# Editing a nanobody against nitrogen regulatory protein P-II

The target is nitrogen regulatory protein P-II, a signaling protein that helps cells control nitrogen metabolism. The binder is a nanobody of 112 residues.

Target sequence: MKLVTAVVRPEKFSDVKDALEAYGVQGMTVLTVHGYGRQRGHREVYRGAEYTVDLLEKVRIETVVEDDAAQDIVTVVVSAARTGEPGDGKVWVTPVEHTVRVSTGELGDVAL

Starting nanobody: EVQLVESGGGLVQAGGSLRLSCVASGITISNAPMAWYRQPPGNERDWVATIIRKGTIYADSVKGRFTVSRDNAKNTLYLQMNSLEPEDTATYYCWDDGRDIWGQGTLVTVSS

Predicted structure:
């Protein structure tokens, strides 16, 4: 099992969700998050106080998938989310040692 | 030198059809992940479809109307567009995800 995690632009979430469903992904967890990737050395001063530039809203998507599907799912998410501009986000894959469906106690691939 | 060259764009009336071609040179596109994108006038580039080994995934706005195919002997990716609507007016680009390569695009204009 693999966990595919994606952080994407909020305006691209609908396309990513639709692409994942069309691939056959049955479930996902969606979080609204804030992050930064610009101005990391930049400071602004306003009324004598120093500020770091604002965090940007992103959408985080998590889905647990079979090992042989993980690469396809990365490609599907990247292509659906991509604009080609800085700030498009990031996708990464982590191994999942153990999976259990909460409602039934089913294990492994059956729990998906 | 690696190139993607799109062609087949033009003016078509609503309800019409066009087939776009993307000819690759300097790389082999067989089994490679590839995508089609479009950029409506004055708007951001939108995802249209992604082809992977297990099949093709479509954006909801084109599902059922557009079909991606690949001719490995000609090193060419196709986009068959049917039941065209004025909202399909855009410059269409193909993309080789593995090498992050864009073509120059081909303009499709759908008149009402």
């Amino acid at each position: 099992m693999k966990l595919v995690t994606a952080v994407v632009r909020p305006e691209k979430f609908s396309d990513v969700k639709d692409a994942l469903e069309a691939y056959g992904v049955q479930g996902m967890t969606v979080l609204t998050v804030h992050g930064y990737g610009r101005q990391r050395g930049h400071r602004e001063v306003y009324r004598g106080a120093e500020y770091t530039v604002d965090l940007l809203e992103k959408v985080r998507i998590e889905t647990v998938v079979e090992d042989d599907a993980a690469q396809d799912i990365v490609t599907v998410v990247v292509s659906a989310a991509r604009t080609g501009e800085p700030g498009d986000g990031k996708v990464w894959v982590t191994p999942v040692e153990h999976t259990v469906r909460v409602s039934t106690g089913e294990l492994g691939d059956v729990a998906l | 030198e690696v190139q993607l060259v799109e062609s087949g764009g033009g003016l078509v009336q609503a309800g019409g059809s066009l087939r776009l071609s993307c000819v690759a040179s300097g790389i082999t596109i067989s089994n490679a992940p590839m995508a089609w994108y479009r950029q409506p006038p004055g708007n951001e580039r939108d995802w249209v479809a992604t082809i992977i080994r297990k099949g093709t995934i479509y954006a909801d706005s084109v599902k059922g109307r557009f079909t991606v195919s690949r001719d490995n002997a000609k090193n060419t990716l196709y986009l068959q567009m049917n039941s065209l609507e004025p909202e399909d007016t855009a410059t269409y680009y193909c993309w080789d995800d593995g090498r992050d390569i864009w073509g120059q695009g081909t303009l499709v204009t759908v008149s009402s």

The site is mostly helical, covering one target stretch from D15 to Y23 and another from D68 to A80, with E66 and R82 in loops. The nanobody meets it with its binding loops, CDR1, CDR2 and CDR3, and with framework residues Y37, W47 and D60. Numbering is sequential along each chain and follows no antibody scheme.

All structures and binding outcomes here are predictions from modeled interfaces, not measurements.

## A32→S + I52→A

How does A32→S + I52→A alter the interaction with the target?

The predicted interaction is diminished, so the starting design stays. In CDR2, I52 lies against the target's Y23, D72 and T75, while alanine reaches only D72. The binder's R53 and K54 gain backbone hydrogen bonds to target D72, and its I57 picks up target V76, but these do not compensate. Position 32, in CDR1, has no steady contact either way. Lost packing at 52 is the likelier cause, though the edits are not separated.

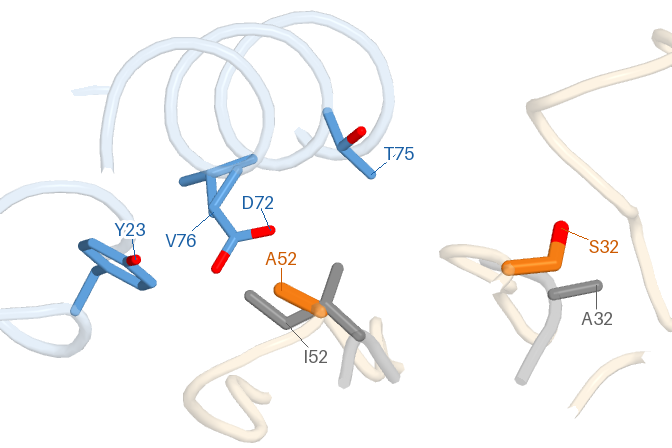
I52→A and A32→S near target Y23, D72, T75 and V76, with old side chains gray, new ones orange and target residues blue. In every panel, a dashed line is a polar contact in that particular model; the text follows the consensus of the predictions, so the two can differ.

## R53→K + I57→V

Is the R53→K + I57→V variant expected to keep, gain or lose binding?

It is likely to gain binding, and it becomes the best design so far. Both edits are in CDR2. Position 53 stays positive and has no lasting target contact before or after. Isoleucine at 57 touches the target's A19, A22 and Y23, while the shorter valine touches A22, Y23 and V76. Valine may settle more easily on this largely nonpolar patch, but the gain belongs to the pair.

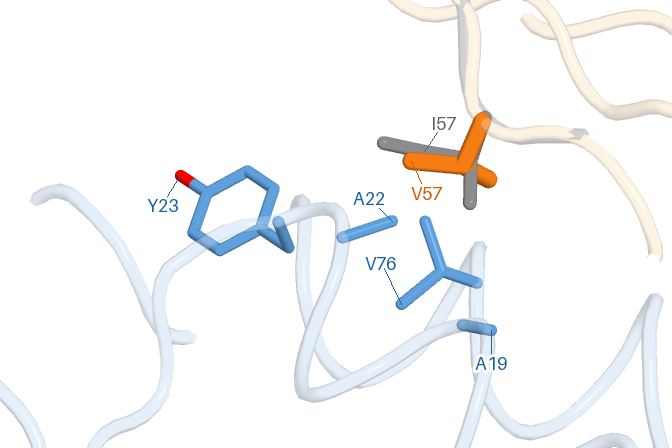
I57→V beside target A19, A22, Y23 and V76.

## P33→K

Is P33→K tolerated without loss of affinity?

No, predicted affinity falls sharply, and the edit is dropped. P33, in CDR1, rests on the target's T75, and with lysine the model cannot place the nanobody reliably. A long, charged side chain probably fits poorly where a compact ring meets the helix.

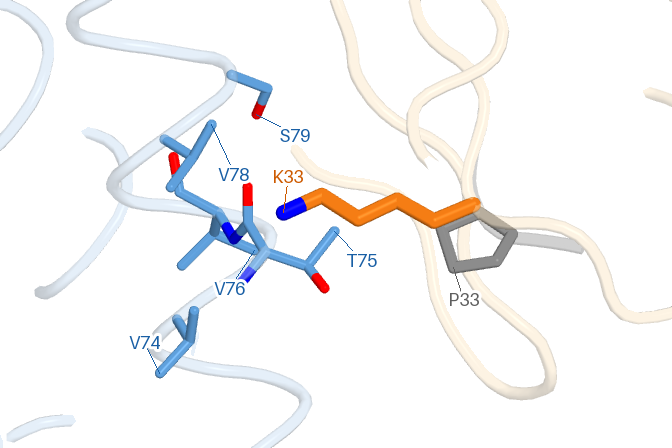
P33→K overlaid on the earlier design's pose, near target T75, V78 and S79.

## D97→T

Is D97→T expected to increase affinity?

No real change is expected, and D97 stays. This CDR3 aspartate only grazes the target's T75, whereas threonine packs against it. Removing the charge and adding this small contact apparently make little difference.

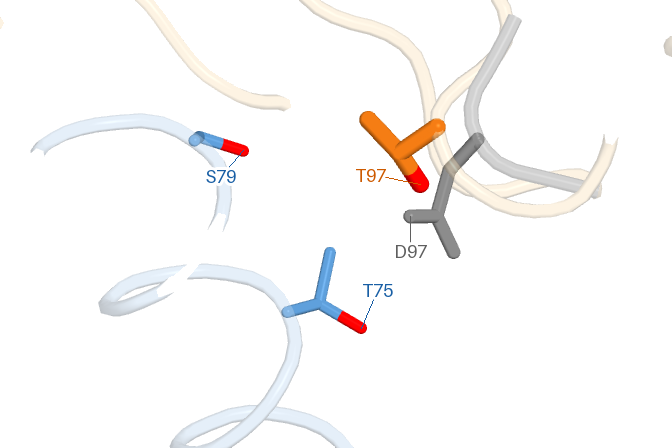
D97→T beside target T75 and S79.

## T50→S + V57→N

After T50→S + V57→N, does the nanobody bind more or less tightly?

Far less tightly, the model predicts, and neither edit is kept. In CDR2, T50 both hydrogen-bonds to and packs against the target's S79, while V57 covers target A22, Y23 and V76. Serine gives up a methyl group, and asparagine brings a polar amide to a nonpolar patch. Either could be responsible, and no dependable bound structure emerges to show which.

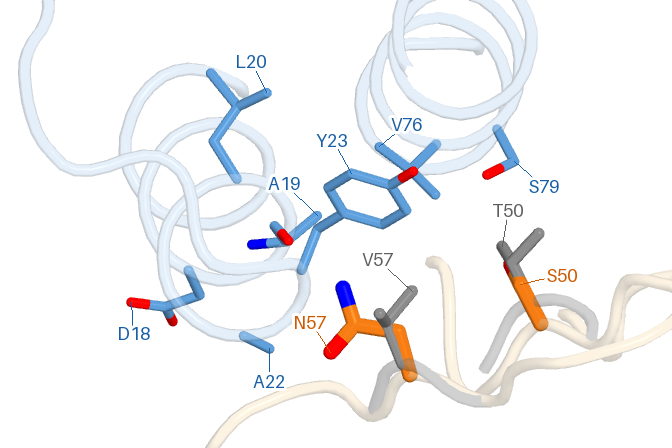
V57→N and T50→S overlaid on the earlier design's pose, near target A19, A22, Y23, V76 and S79.

## I52→F

What does I52→F do to the interaction?

The predicted interaction is greatly diminished, so isoleucine stays. In the best design so far, I52 sits among the target's Y23, D72, T75 and V76. With phenylalanine, the docking becomes uncertain. The ring is hydrophobic too, but it is probably too bulky for this space.

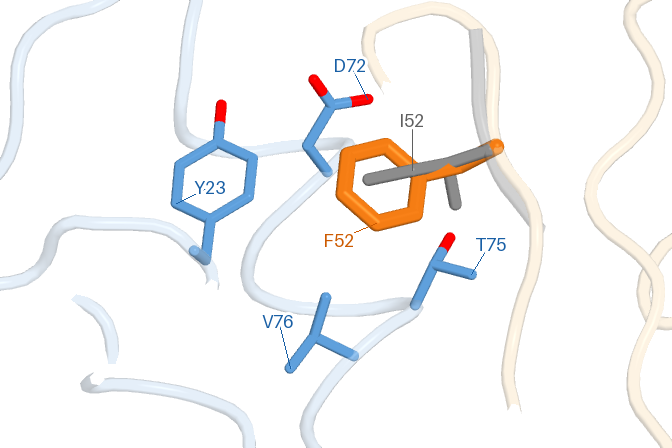
I52→F among target Y23, D72, T75 and V76.

## P33→T + K54→N

Should P33→T + K54→N keep, gain or lose binding?

It is likely to keep about the same binding, and the pair is not carried forward. Threonine at 33 lies on the target's T75 as proline does, suggesting that a compact side chain is enough there. In CDR2, asparagine at 54 gives up lysine's contact with target Y23. The binder's I52 also loses target T75, while its D60 gains a backbone hydrogen bond with target D18. These shifts may be minor or may cancel.

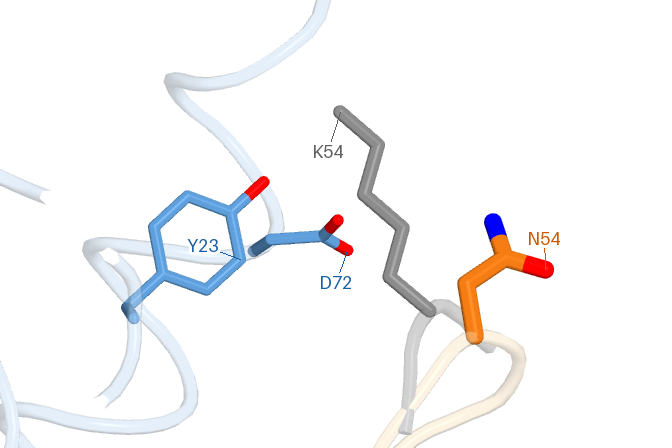
K54→N near target Y23 and D72.

## I52→V

Can the nanobody take I52→V without losing affinity?

Yes, and predicted affinity even improves, making this the best design so far. Valine touches the same target residues as isoleucine: Y23, D72, T75 and V76. The new contacts appear elsewhere. The binder's K53 forms a backbone hydrogen bond to target D72, its K54 a salt bridge to target D68, and its D97 a hydrogen bond to target T75. A slightly smaller side chain plausibly lets the loops seat more closely while keeping the packing that alanine loses.

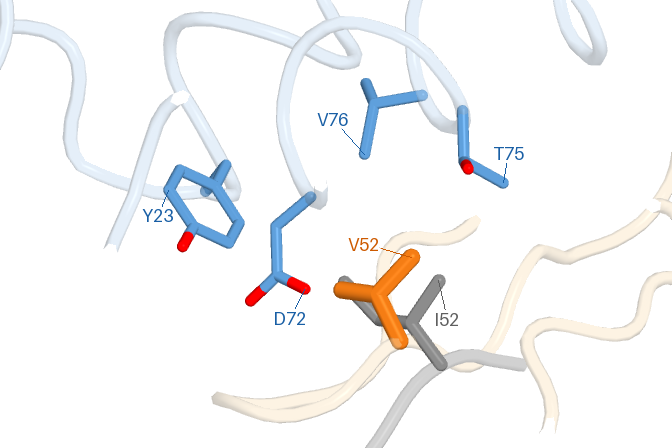
I52→V among target Y23, D72, T75 and V76.

## K53→R

Is K53→R expected to raise affinity?

No, essentially no change is expected, and lysine stays. Either residue hydrogen-bonds to the backbone of the target's D68 and uses its own backbone to bond with target D72. The two long, positive side chains seem interchangeable here.

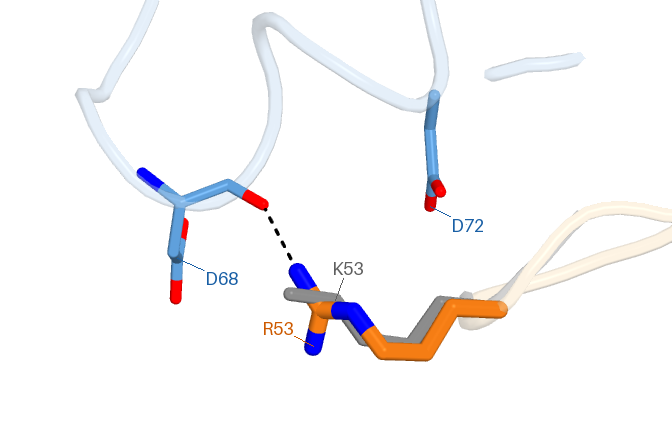
K53→R beside target D68 and D72.

## T28→S

With T28→S, is binding tighter or looser?

Apparently neither: modeled binding looks unchanged, and T28 is retained. This CDR1 position has no persistent target contact as threonine or serine, so the missing methyl group probably has nothing to affect.

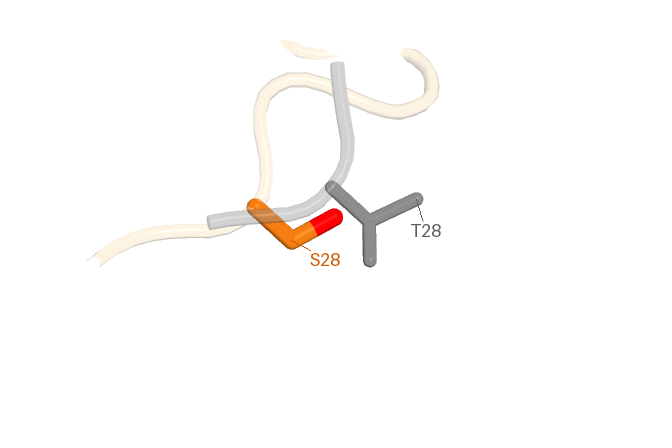
T28→S, with no target residue close enough to be drawn.

## V57→L + D100→K

How does V57→L + D100→K affect the interaction?

The predicted interaction is much weaker, and both edits are discarded. V57 fits against the target's A19, A22, Y23 and V76, and D100, in CDR3, forms a salt bridge with target R82. The variant has no trustworthy bound arrangement. Lysine would turn that attraction into repulsion, and leucine, which branches farther from the backbone, may fit the patch poorly. Their shares of the loss cannot be separated.

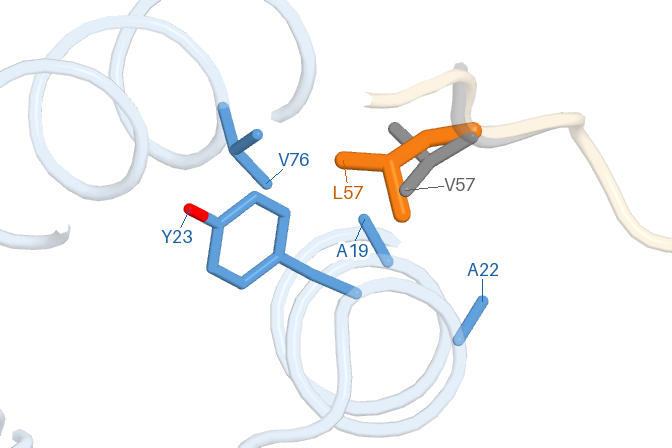
V57→L overlaid on the earlier design's pose, near target A19, A22, Y23 and V76.

## T50→N

Is the T50→N variant likely to keep, gain or lose binding?

It is likely to lose a great deal, so threonine stays. Asparagine still hydrogen-bonds to the target's S79 but no longer packs against it. Nearby, the binder's V52 loses target V76 and its V57 loses target A22. The hydrogen bond alone seems insufficient, and threonine's compact, branched shape may help its neighbors sit properly.

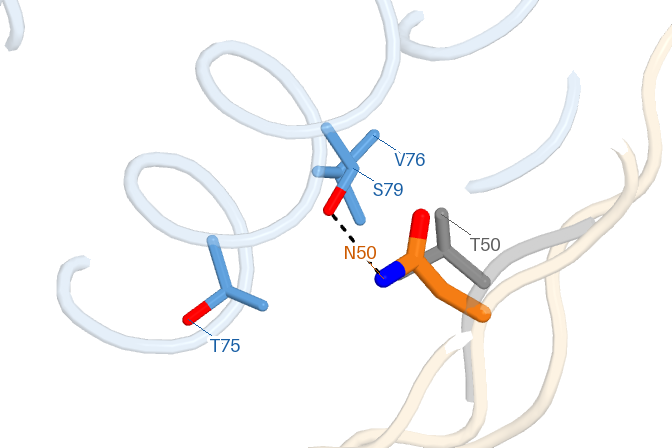
T50→N near target T75, V76 and S79.

## V52→T + D97→S

Is V52→T + D97→S tolerated?

No, much of the predicted affinity is lost, and the best design so far stands. Threonine at 52 gains a hydrogen bond to the target's D72 and still touches D72 and T75, but it leaves Y23 and V76. Serine at 97 hardly reaches target T75, which aspartate both bonds to and packs against.

The binder's K53 and K54 lose their backbone bonds to target D72, and its Y37 loses target R82. New packing, of binder K53 on target D72 and binder W95 on target V78, does not make up for this. Threonine is close to valine in shape, so polarity at 52 is a plausible cause, but the serine may also contribute.

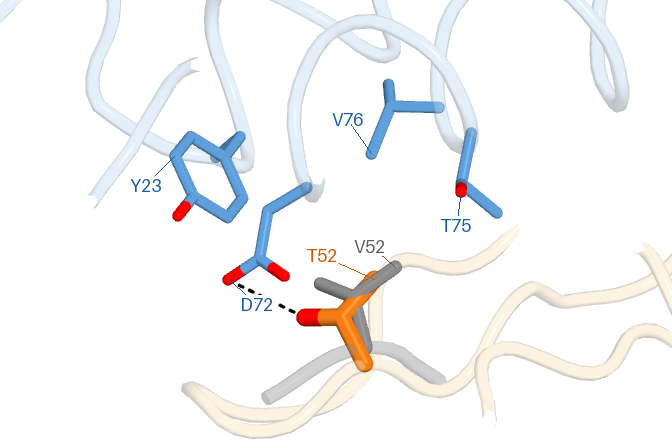
V52→T among target Y23, D72, T75 and V76.

## D97→Y

Should D97→Y increase affinity?

Yes, an increase is expected, and the variant becomes the best design so far. Tyrosine gives up aspartate's hydrogen bond to the target's T75, but it packs on T75 and extends to target V78. The binder's Y37 loses contact with target R82. The broad ring probably helps by covering nonpolar surface that the earlier threonine at 97 does not reach.

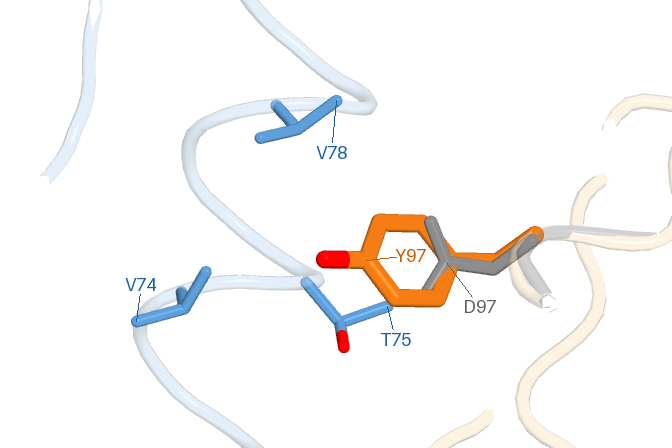
D97→Y beside target V74, T75 and V78.

## V52→Y

Does V52→Y make the nanobody bind more or less tightly?

Far less tightly, by prediction, so valine stays. V52 nestles among the target's Y23, D72, T75 and V76, and with tyrosine no convincing complex is found. Together with the phenylalanine result, this suggests there is no room for an aromatic ring at 52.

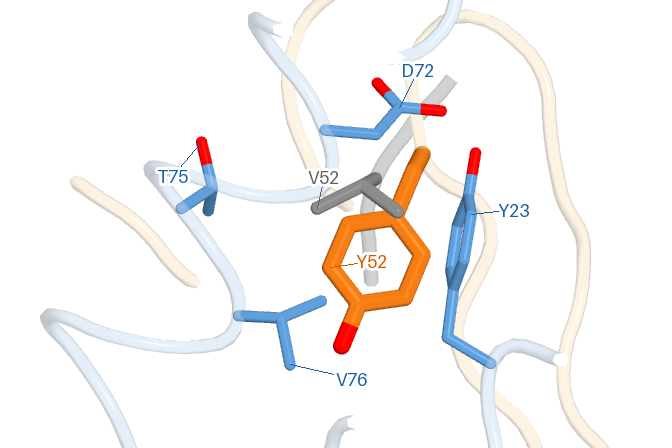
V52→Y among target Y23, D72, T75 and V76.

## W95→I

How does W95→I change the interaction?

The predicted interaction is diminished, and tryptophan is kept. W95, in CDR3, lies against the target's S79 and R82, whereas isoleucine only brushes R82. The binder's Y37 stops packing on target S79, and its Y97 trades contact with target V78 for a hydrogen bond to S79. The large, flat ring seems both to cover the target and to support neighboring side chains.

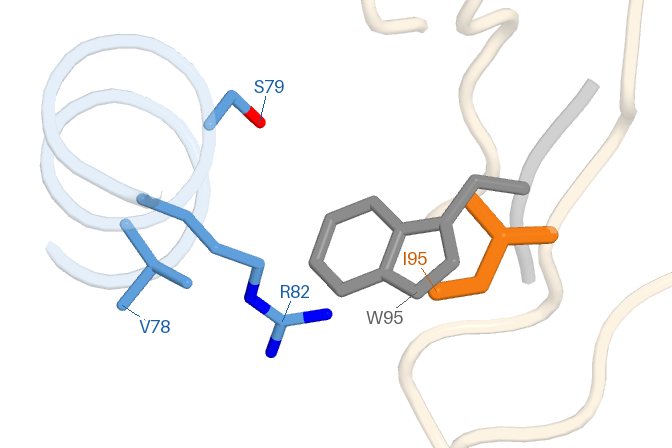
W95→I near target V78, S79 and R82.

## V57→I

Would V57→I keep, gain or lose binding?

It is likely to keep about the same binding, and valine stays. Both side chains contact the target's A19, A22, Y23 and V76. The binder's K53 gains packing on target D72, while its W95 loses target S79. Since reversing either edit alone changes little in these later designs, the earlier gain from R53→K + I57→V has no clear single source.

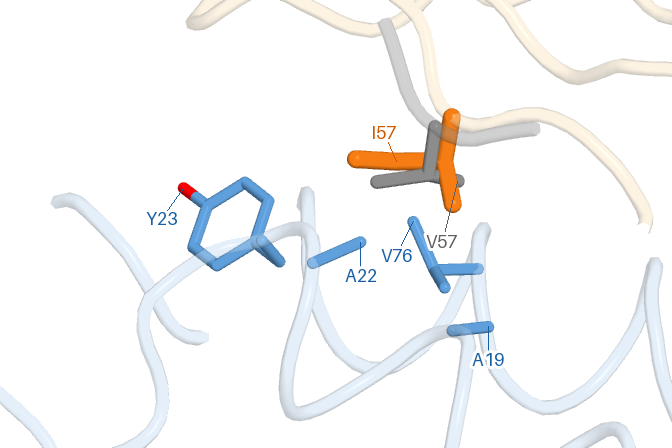
V57→I beside target A19, A22, Y23 and V76.

## The final design

The best design overall carries I52→V + R53→K + I57→V + D97→Y. It is predicted to bind far better than the starting nanobody, and its interface is modeled with confidence.

Final nanobody: EVQLVESGGGLVQAGGSLRLSCVASGITISNAPMAWYRQPPGNERDWVATIVKKGTVYADSVKGRFTVSRDNAKNTLYLQMNSLEPEDTATYYCWDYGRDIWGQGTLVTVSS

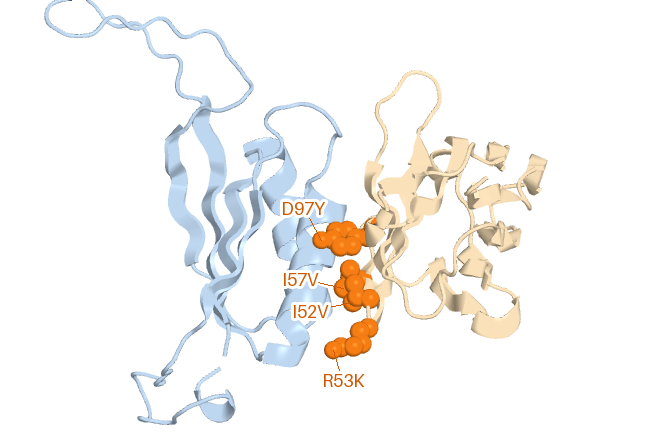
The final complex, with the target pale blue, the binder pale orange and the side chains that differ from the start as orange spheres.

## What does this target want from a binder?

The predictions favor compact, branched side chains in CDR2. Valine does best at binder position 52, among the target's Y23, D72, T75 and V76. Valine or isoleucine suits 57, over target A19, A22, Y23 and V76, and threonine suits 50, against target S79. Beside them, lysine or arginine serves at 53, and K54 pairs with target D68. In CDR1, position 33 accepts proline or threonine against target T75.

In CDR3, the predictions favor large rings: W95 on the target's S79 and R82, and Y97 on its T75 and V78. The binder's D100 supplies a salt bridge to target R82, though it is never edited alone. Framework Y37 and W47 also pack around target S79, and framework D60 remains near the like-charged target D18, but no step tests these positions.

The predictions argue against aromatic rings at binder position 52, lysine at 33, asparagine at 50 and isoleucine at 95. Alanine or threonine at 52, serine at 50 or 97, asparagine or leucine at 57 and lysine at 100 also call for caution, though each appears only in a losing pair of edits.